Side-chain swaps in a nanobody against YtcD

The target is the putative HTH-type transcriptional regulator YtcD from Thermaceae: MTKNKGPSLEALLELLGQRGVYTILRSLRNGPLRFGALQQATALPPRSLSLRLKELEEFGLIRRTEHPEVPPRVDYALTPYGQGLQPALEALAAWEASLGHHPRQAP

The starting nanobody, numbered sequentially along its chain, is: QVQLVESGGGLVQAGGSLRLSCAVSGRTSSVKAVGWFRQAPGKEREFVAGITLLLGRTYVADSAKGRFTISRDNAKNSVYLQMDSLKPEDTALYYCAAAKGPYYFLLFYESFYDYWGQGTQVTVSS

Structure prediction before any mutation:
């Protein structure tokens, strides 16, 4: 069960189901963001957000960059894998939006 | 630049235990994951165990599950492989390796690792 396993779709779906993960990944689609912006977007407590970001980093979907400033400036960005996931996330968003519409004409 | 020095190998009888150490030096803050690999004579090098340094998540190869444990000591910049219930087929040259990425699902790939130690010999007699 664990031998020769890379990330499975099941592991990805479990990660995506955790509070804030979808929002983090979508928020980063247009470029790097700092912790505070991600906190605003997710409404997660700082410890929860910090844990989610580490999980996303270890999964390989985001990268944390520390810039040499005083105090250090830190931002988070999608990796190429995280960018490659965006079409699937967009499809989920489109599916959700379609739940409020009937394919027949409006009033 | 990162250097890795393995130690703790030796001769041990079957059923015995050994603890391997991997001392990491140089630009240690750039190291985000450490793995142990082994190579028996005439065989390809194979993954044994790995650990991510960001969350400390571990992954142990099926051949070693339940017998080997990987751990870290951040204060000493060291990673350990505790090997229990050793068998003659565990006889091999054991290498530690370090990666600049923290990627848990890449721990078992040789190509993930950027730096390699020289290896330490483990010999398990029957």
């Amino acid at each position: 069960m664990t031998k020769n396993k890379g990330p499975s779709l099941e592991a990805l779906l479990e990660l995506l189901g955790q509070r804030g993960v979808y929002t983090i990944l979508r928020s980063l689609r247009n470029g790097p963001l700092r912790f505070g912006a991600l906190q605003q977007a997710t409404a997660l407590p700082p410890r929860s957000l910090s844990l989610r970001l580490k999980e996303l980093e270890e999964f390989g979907l985001i990268r944390r960059t520390e810039h040499p400033e005083v105090p250090p400036r830190v931002d988070y960005a999608l990796t190429p894998y995280g960018q490659g996931l965006q079409p699937a996330l967009e499809a989920l968003a489109a599916w959700e939006a379609s739940l409020g519409h009937h394919p027949r004409q409006a009033p | 630049q990162v250097q890795l020095v393995e130690s703790g190998g030796g001769l041990v009888q079957a059923g015995g235990s050994l603890r391997l150490s991997c001392a990491v030096s140089g630009r240690t803050s750039s190291v985000k994951a450490v793995g142990w690999f082994r190579q028996a004579p005439g065989k390809e090098r194979e993954f044994v165990a790995g650990i991510t340094l960001l969350l400390g998540r571990t992954y142990v190869a099926d051949s070693a599950k339940g017998r080997f444990t990987i751990s870290r000591d951040n204060a000493k910049n060291s990673v350990y492989l505790q090997m229990d219930s050793l068998k003659p087929e565990d006889t091999a040259l054991y290498y530690c390796a370090a990666a600049k990425g923290p990627y848990y699902f890449l721990l078992f790939y040789e190509s993930f690792y950027d730096y390699w130690g020289q290896g330490t010999q483990v010999t398990v007699s029957s």

Every structure and binding change described here is a computed prediction, and none has been observed experimentally.

Round 1. Q: What does tyrosine in place of Phe105, in the binder's CDR3, do? A: The predicted effect is positive. Both rings rest against the target's Gly6, Pro7 and Phe59, and the added hydroxyl shows no hydrogen bond, so the contacts leave the gain unexplained. This variant becomes the parent sequence, the best so far and the base for the next swap.

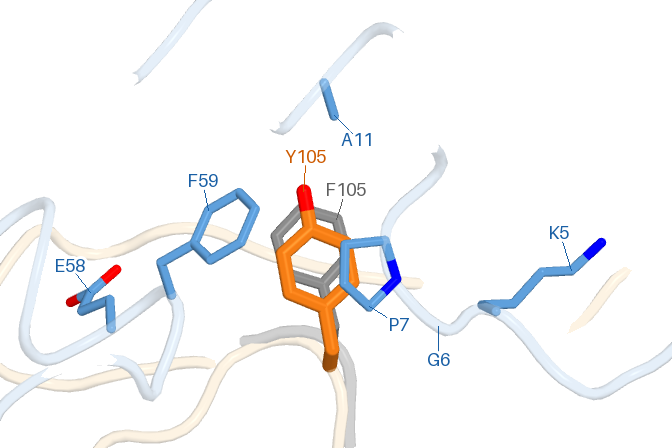
Tyrosine in place of Phe105 near the target's Gly6, Pro7 and Phe59, with the old side chain gray, the new one orange and target residues blue. The close-ups each come from a single predicted structure, whose polar contacts are dashed; the text goes by what most predictions agree on, which may be fewer bonds.

Round 2. Q: What about leucine in place of Tyr59 in CDR2, with lysine in place of Pro102 and methionine in place of Tyr105 in CDR3? A: The variant is expected to be a much weaker binder. In the parent, Tyr59 grazes the target's Lys5, Pro102 lies against its Glu57, and Tyr105 covers its Gly6, Pro7 and Phe59. The variant has no reliable placement, and no single swap can be blamed from this round.

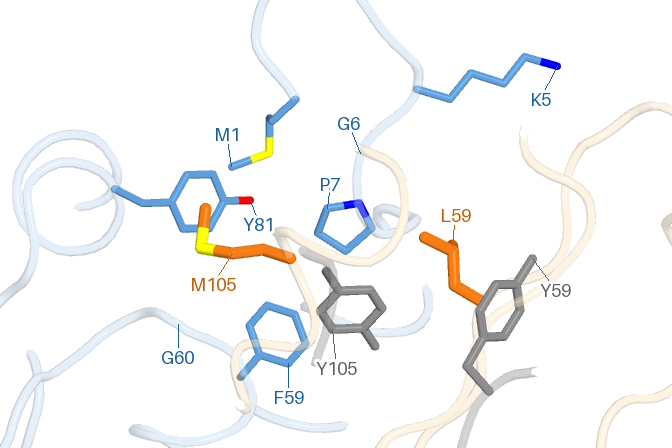
Methionine at 105 and leucine at 59, with the target's Lys5, Pro7 and Phe59.

Round 3. Q: How does tryptophan in place of Leu54, in CDR2, fare? A: The predicted effect is strongly negative. Leucine sits against the target's helical Glu57 and Glu58, whereas tryptophan leaves the binding mode uncertain. The bulky ring may be hard to accommodate in this parent.

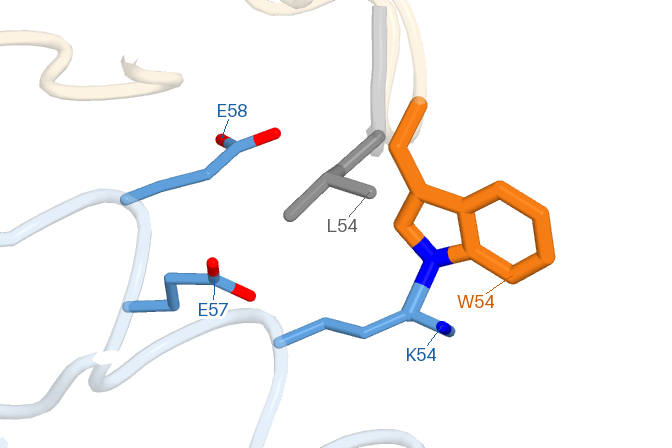
Tryptophan in place of Leu54, by the target's Lys54, Glu57 and Glu58.

Round 4. Q: And tryptophan in place of Leu54 together with arginine in place of Tyr104 and methionine in place of Tyr105? A: A far weaker binder is expected. The parent's contacts, including a backbone hydrogen bond from Tyr104 to the target's Glu58, give way to an unresolved complex. The CDR3 swaps do not rescue the tryptophan.

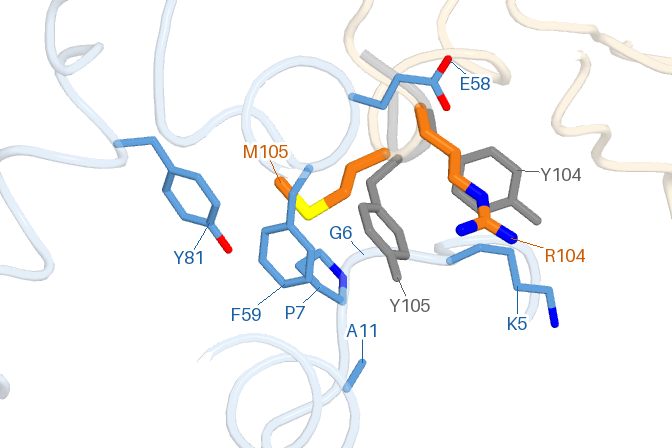
Methionine at 105 and arginine at 104, laid onto the parent's pose near the target's Pro7, Glu58 and Phe59.

Round 5. Q: What does methionine in place of Tyr105 do alone? A: Its predicted effect is large and negative, and the docking becomes uncertain. Methionine is hydrophobic but flexible, and this parent may depend on a flat ring against the target's Gly6, Pro7 and Phe59.

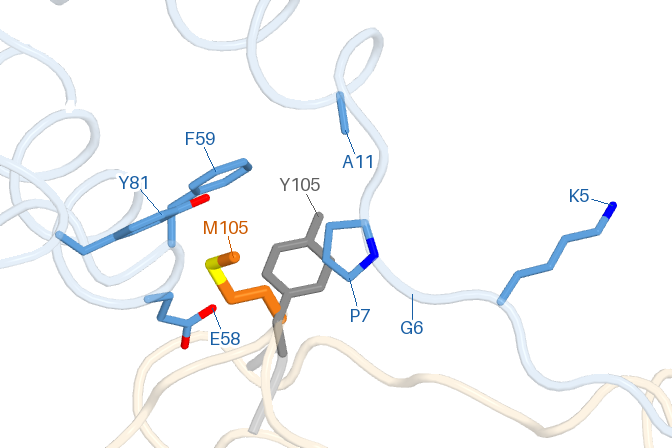
Methionine in place of Tyr105, with the target's Gly6, Pro7 and Phe59.

Round 6. Q: What follows from leucine in place of Thr52, in CDR2? A: The variant is expected to be a weaker binder. Threonine both touches and hydrogen-bonds to the target's Glu58. Leucine has no hydroxyl to offer that carboxylate, which may be why no convincing complex emerges.

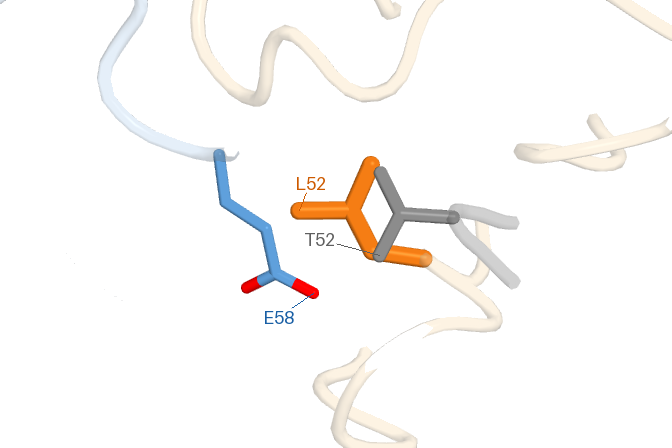
Leucine in place of Thr52, beside the target's Glu58.

Round 7. Q: How about arginine in place of Tyr104 by itself? A: The predicted effect is about neutral. The backbone hydrogen bond to the target's Glu58 survives, and arginine adds packing there and a salt bridge to the target's Glu55, as does the binder's Arg57. Exposed charge pairs may barely repay the cost of shedding water. The parent sequence stays.

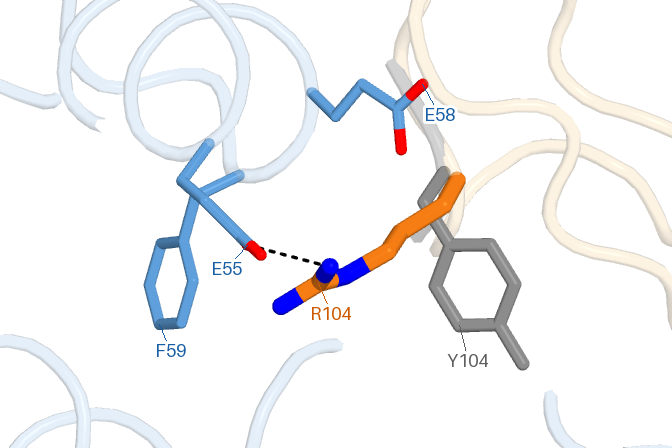
Arginine in place of Tyr104, with the target's Glu55, Glu58 and Phe59.

Round 8. Q: What happens with serine in place of Pro102? A: Expect a much weaker binder. Proline leans on the target's Glu57, while the serine variant cannot be placed with confidence. Serine probably gives up loop stiffness and contact surface with little in return.

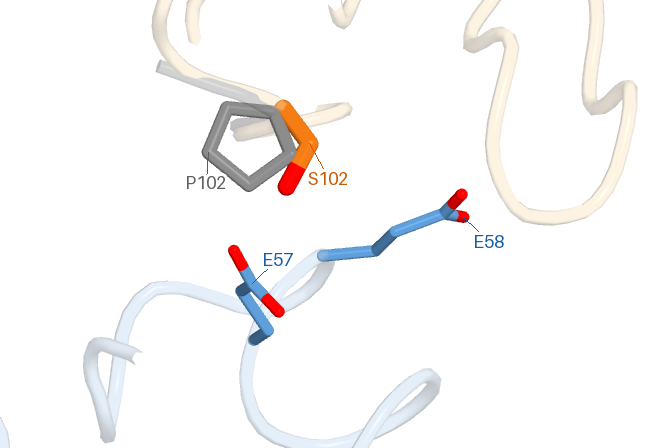
Serine in place of Pro102, near the target's Glu57 and Glu58.

Round 9. Q: What of aspartate in place of Leu54? A: The predicted effect is sharply negative, with no dependable pose. Leucine's neighbors on the target are Glu57 and Glu58, so a carboxylate here plausibly trades packing for repulsion.

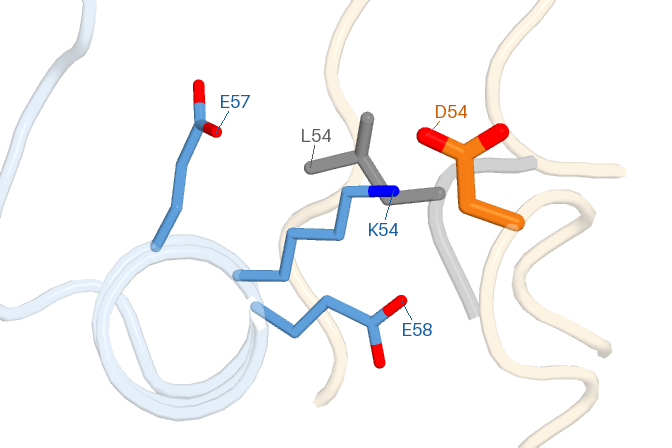
Aspartate in place of Leu54, by the target's Lys54, Glu57 and Glu58.

Round 10. Q: How does threonine in place of Pro102 compare with the parent? A: It is expected to be a far weaker binder. Proline's contact with the target's Glu57 again gives way to an uncertain arrangement. Like serine, threonine has neither a constraining ring nor a positive charge, a possible reason for both results.

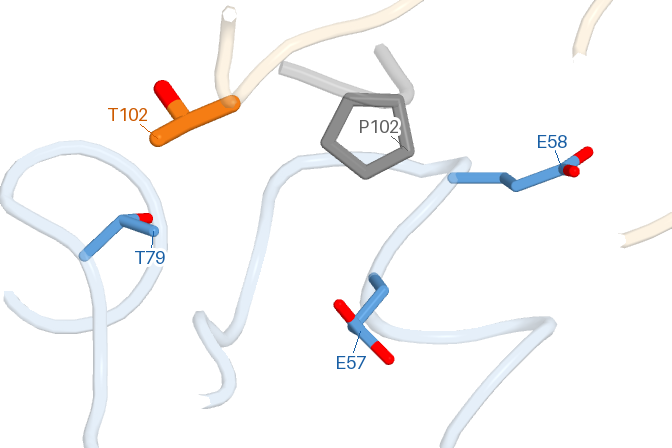
Threonine in place of Pro102, laid onto the parent's pose near the target's Glu57, Glu58 and Thr79.

Round 11. Q: What does asparagine in place of Tyr109, in CDR3, bring? A: The predicted effect is positive. Tyrosine hydrogen-bonds to the target's Asn4, while asparagine keeps no lasting contact with the target. That bond is evidently dispensable, though its loss does not explain the gain. Asn109 joins the parent sequence.

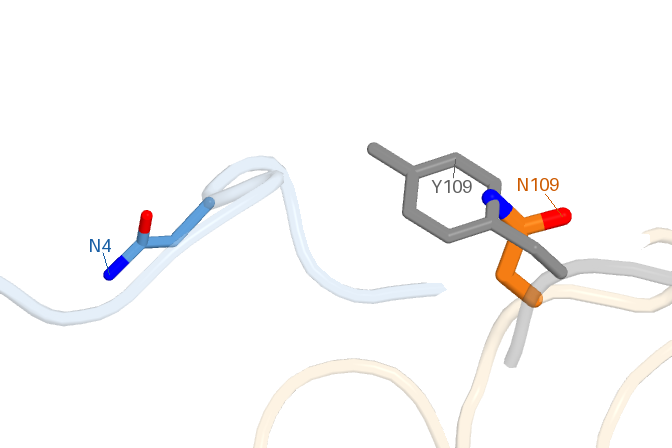
Asparagine in place of Tyr109, with the target's Asn4.

Round 12. Q: With Asn109 present, what does methionine in place of Tyr105 do? A: A much weaker binder is again expected. Tyrosine still lies on the target's Gly6, Pro7 and Phe59, and methionine still yields no trustworthy complex. The ring appears to matter in this parent too.

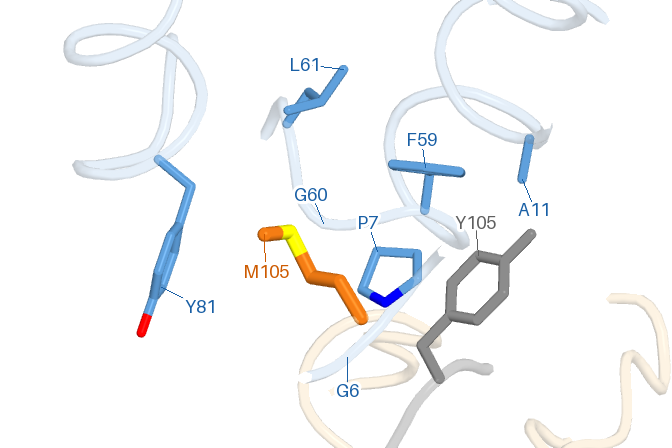
Methionine in place of Tyr105, near the target's Pro7, Phe59 and Tyr81.

Round 13. Q: What about tryptophan in place of Leu54, lysine in place of Pro102 and leucine in place of Tyr105? A: The predicted effect is strongly positive, and the binder shifts on the target. Trp54 keeps leucine's contacts with Glu57 and Glu58 and adds the target's Lys54. Lys102 rests on Glu57, as proline does, and also forms a salt bridge with it. Leu105 leaves Gly6, retains Pro7 and Phe59, reaches Gly60 and Tyr81, and makes a backbone hydrogen bond with the target's Phe59. Elsewhere, the binder's Arg57 meets that phenylalanine, and its Tyr59 touches Gly6 and hydrogen-bonds to that residue's backbone. Tryptophan alone is unfavorable in round 3, so the new pose may be what makes room for it. No swap earns the credit separately, and all three enter the parent sequence.

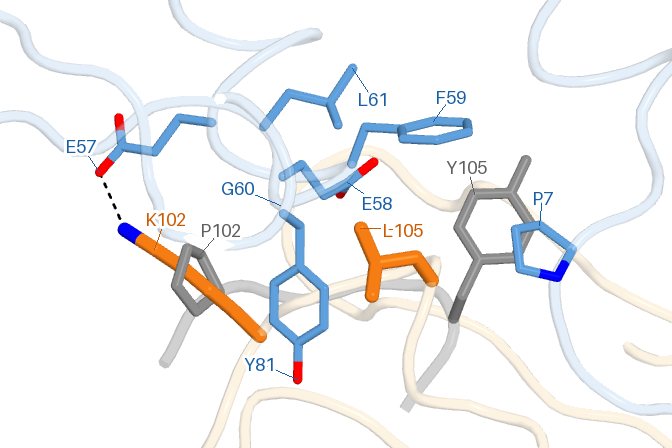
Leucine at 105 and lysine at 102, with the target's Glu57, Phe59, Gly60 and Tyr81.

Round 14. Q: What comes of valine in place of Thr52 and leucine in place of Gly56 in CDR2, plus valine in place of Tyr103 in CDR3? A: This variant is expected to be a far weaker binder and has no credible pose. In the parent, Thr52 hydrogen-bonds to the target's Glu58, Gly56 skims that glutamate, and Tyr103 covers the target's Gly60 and Thr79. Losing the threonine hydroxyl echoes round 6, but added bulk at 56 or the missing ring at 103 could also contribute.

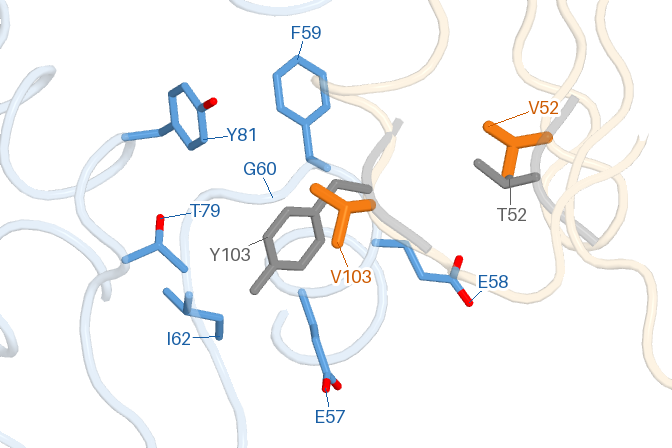
Valines at 103 and 52, with the target's Glu58, Gly60 and Thr79.

Round 15. Q: And leucine in place of Tyr59, arginine in place of Tyr104 and methionine in place of Leu105? A: A stronger binder is expected. Leu59 gives up tyrosine's hydrogen bonds to the target's Asn4 and Gly6 and settles against Pro7 and Ser8. Arg104 loses Pro7 and Ala11 but keeps the contact with the target's Phe59 and the backbone bond to Glu58. Met105 leaves Pro7, holds on to Phe59, Gly60 and Tyr81, and adds a backbone hydrogen bond to Ser8. Methionine's earlier results therefore seem to depend on its surroundings. The binder's Arg57 trades Phe59 for a salt bridge with Glu55, its Tyr103 trades Thr79 for Phe59, and its Phe108 leaves Lys5. Its Asp62 also comes near the like-charged Glu10. The gain belongs to the three swaps as a group, and all are carried forward.

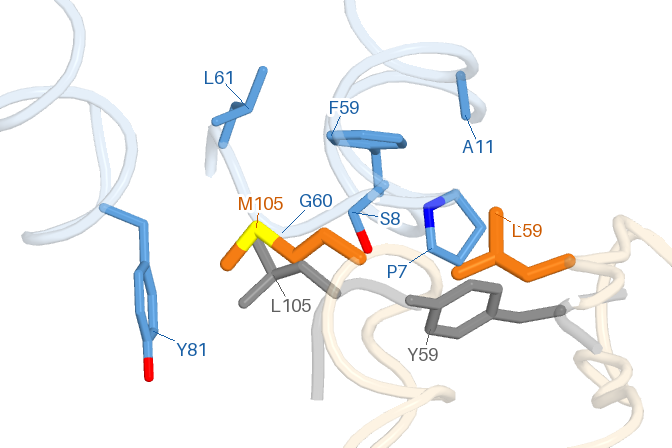
Methionine at 105 and leucine at 59, with the target's Pro7, Ser8, Phe59 and Tyr81.

Round 16. Q: What does proline in place of Leu59 do? A: The predicted effect is negative. Leucine touches the target's Pro7 and Ser8, but proline holds no steady contact, and the binder's Tyr103 loses the target's Phe59. Proline may be too short, or may distort the backbone. The parent sequence stands.

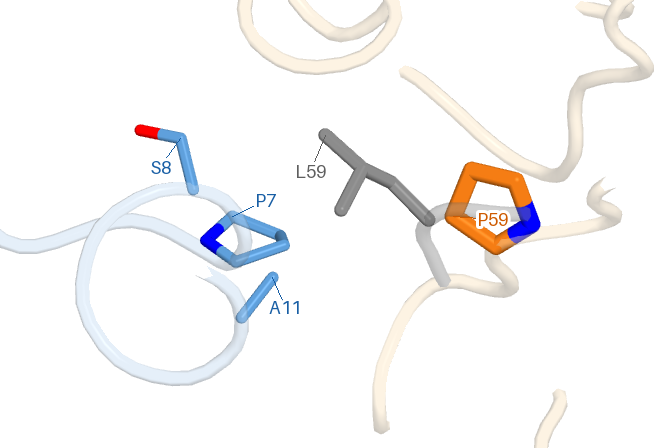
Proline in place of Leu59, near the target's Pro7, Ser8 and Ala11.

The best design overall comes from round 15, has a confidently modelled interface and is expected to be a much stronger binder than the start: QVQLVESGGGLVQAGGSLRLSCAVSGRTSSVKAVGWFRQAPGKEREFVAGITLWLGRTLVADSAKGRFTISRDNAKNSVYLQMDSLKPEDTALYYCAAAKGKYRMLLFNESFYDYWGQGTQVTVSS

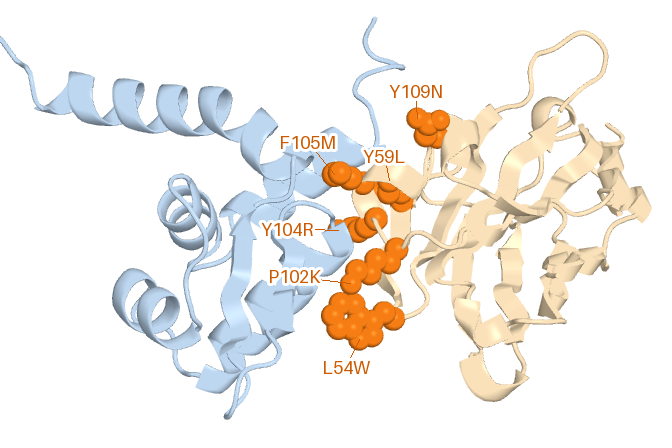
The final complex, with the target pale blue, the binder pale orange and side chains that differ from the start as orange spheres.

What does this target want from a binder? The predictions favor covering the acidic helix that carries its Glu55, Glu57 and Glu58. The binder does this with a hydroxyl at 52 for Glu58, hydrophobic Trp54 and Leu55 along the helix, and positive charges at 57 and 102 for Glu55 and Glu57. Beside it, the target's Phe59, Gly60 and Tyr81 take an aromatic ring at 103 and an aliphatic chain at 105, while the backbone at 104 and 105 hydrogen-bonds to Glu58 and Phe59. Position 104 accepts tyrosine or arginine. The binder's Leu59 and Phe108 cover the target's Pro7 and Ser8 patch, and framework Lys65 pairs with Glu10.

The predictions disfavor a nonpolar residue at 52, aspartate at 54, serine or threonine at 102, proline at 59 and a return to tyrosine at 109. They favor Trp54, Lys102 and Met105 only in particular combinations, so none should be assumed to help on its own.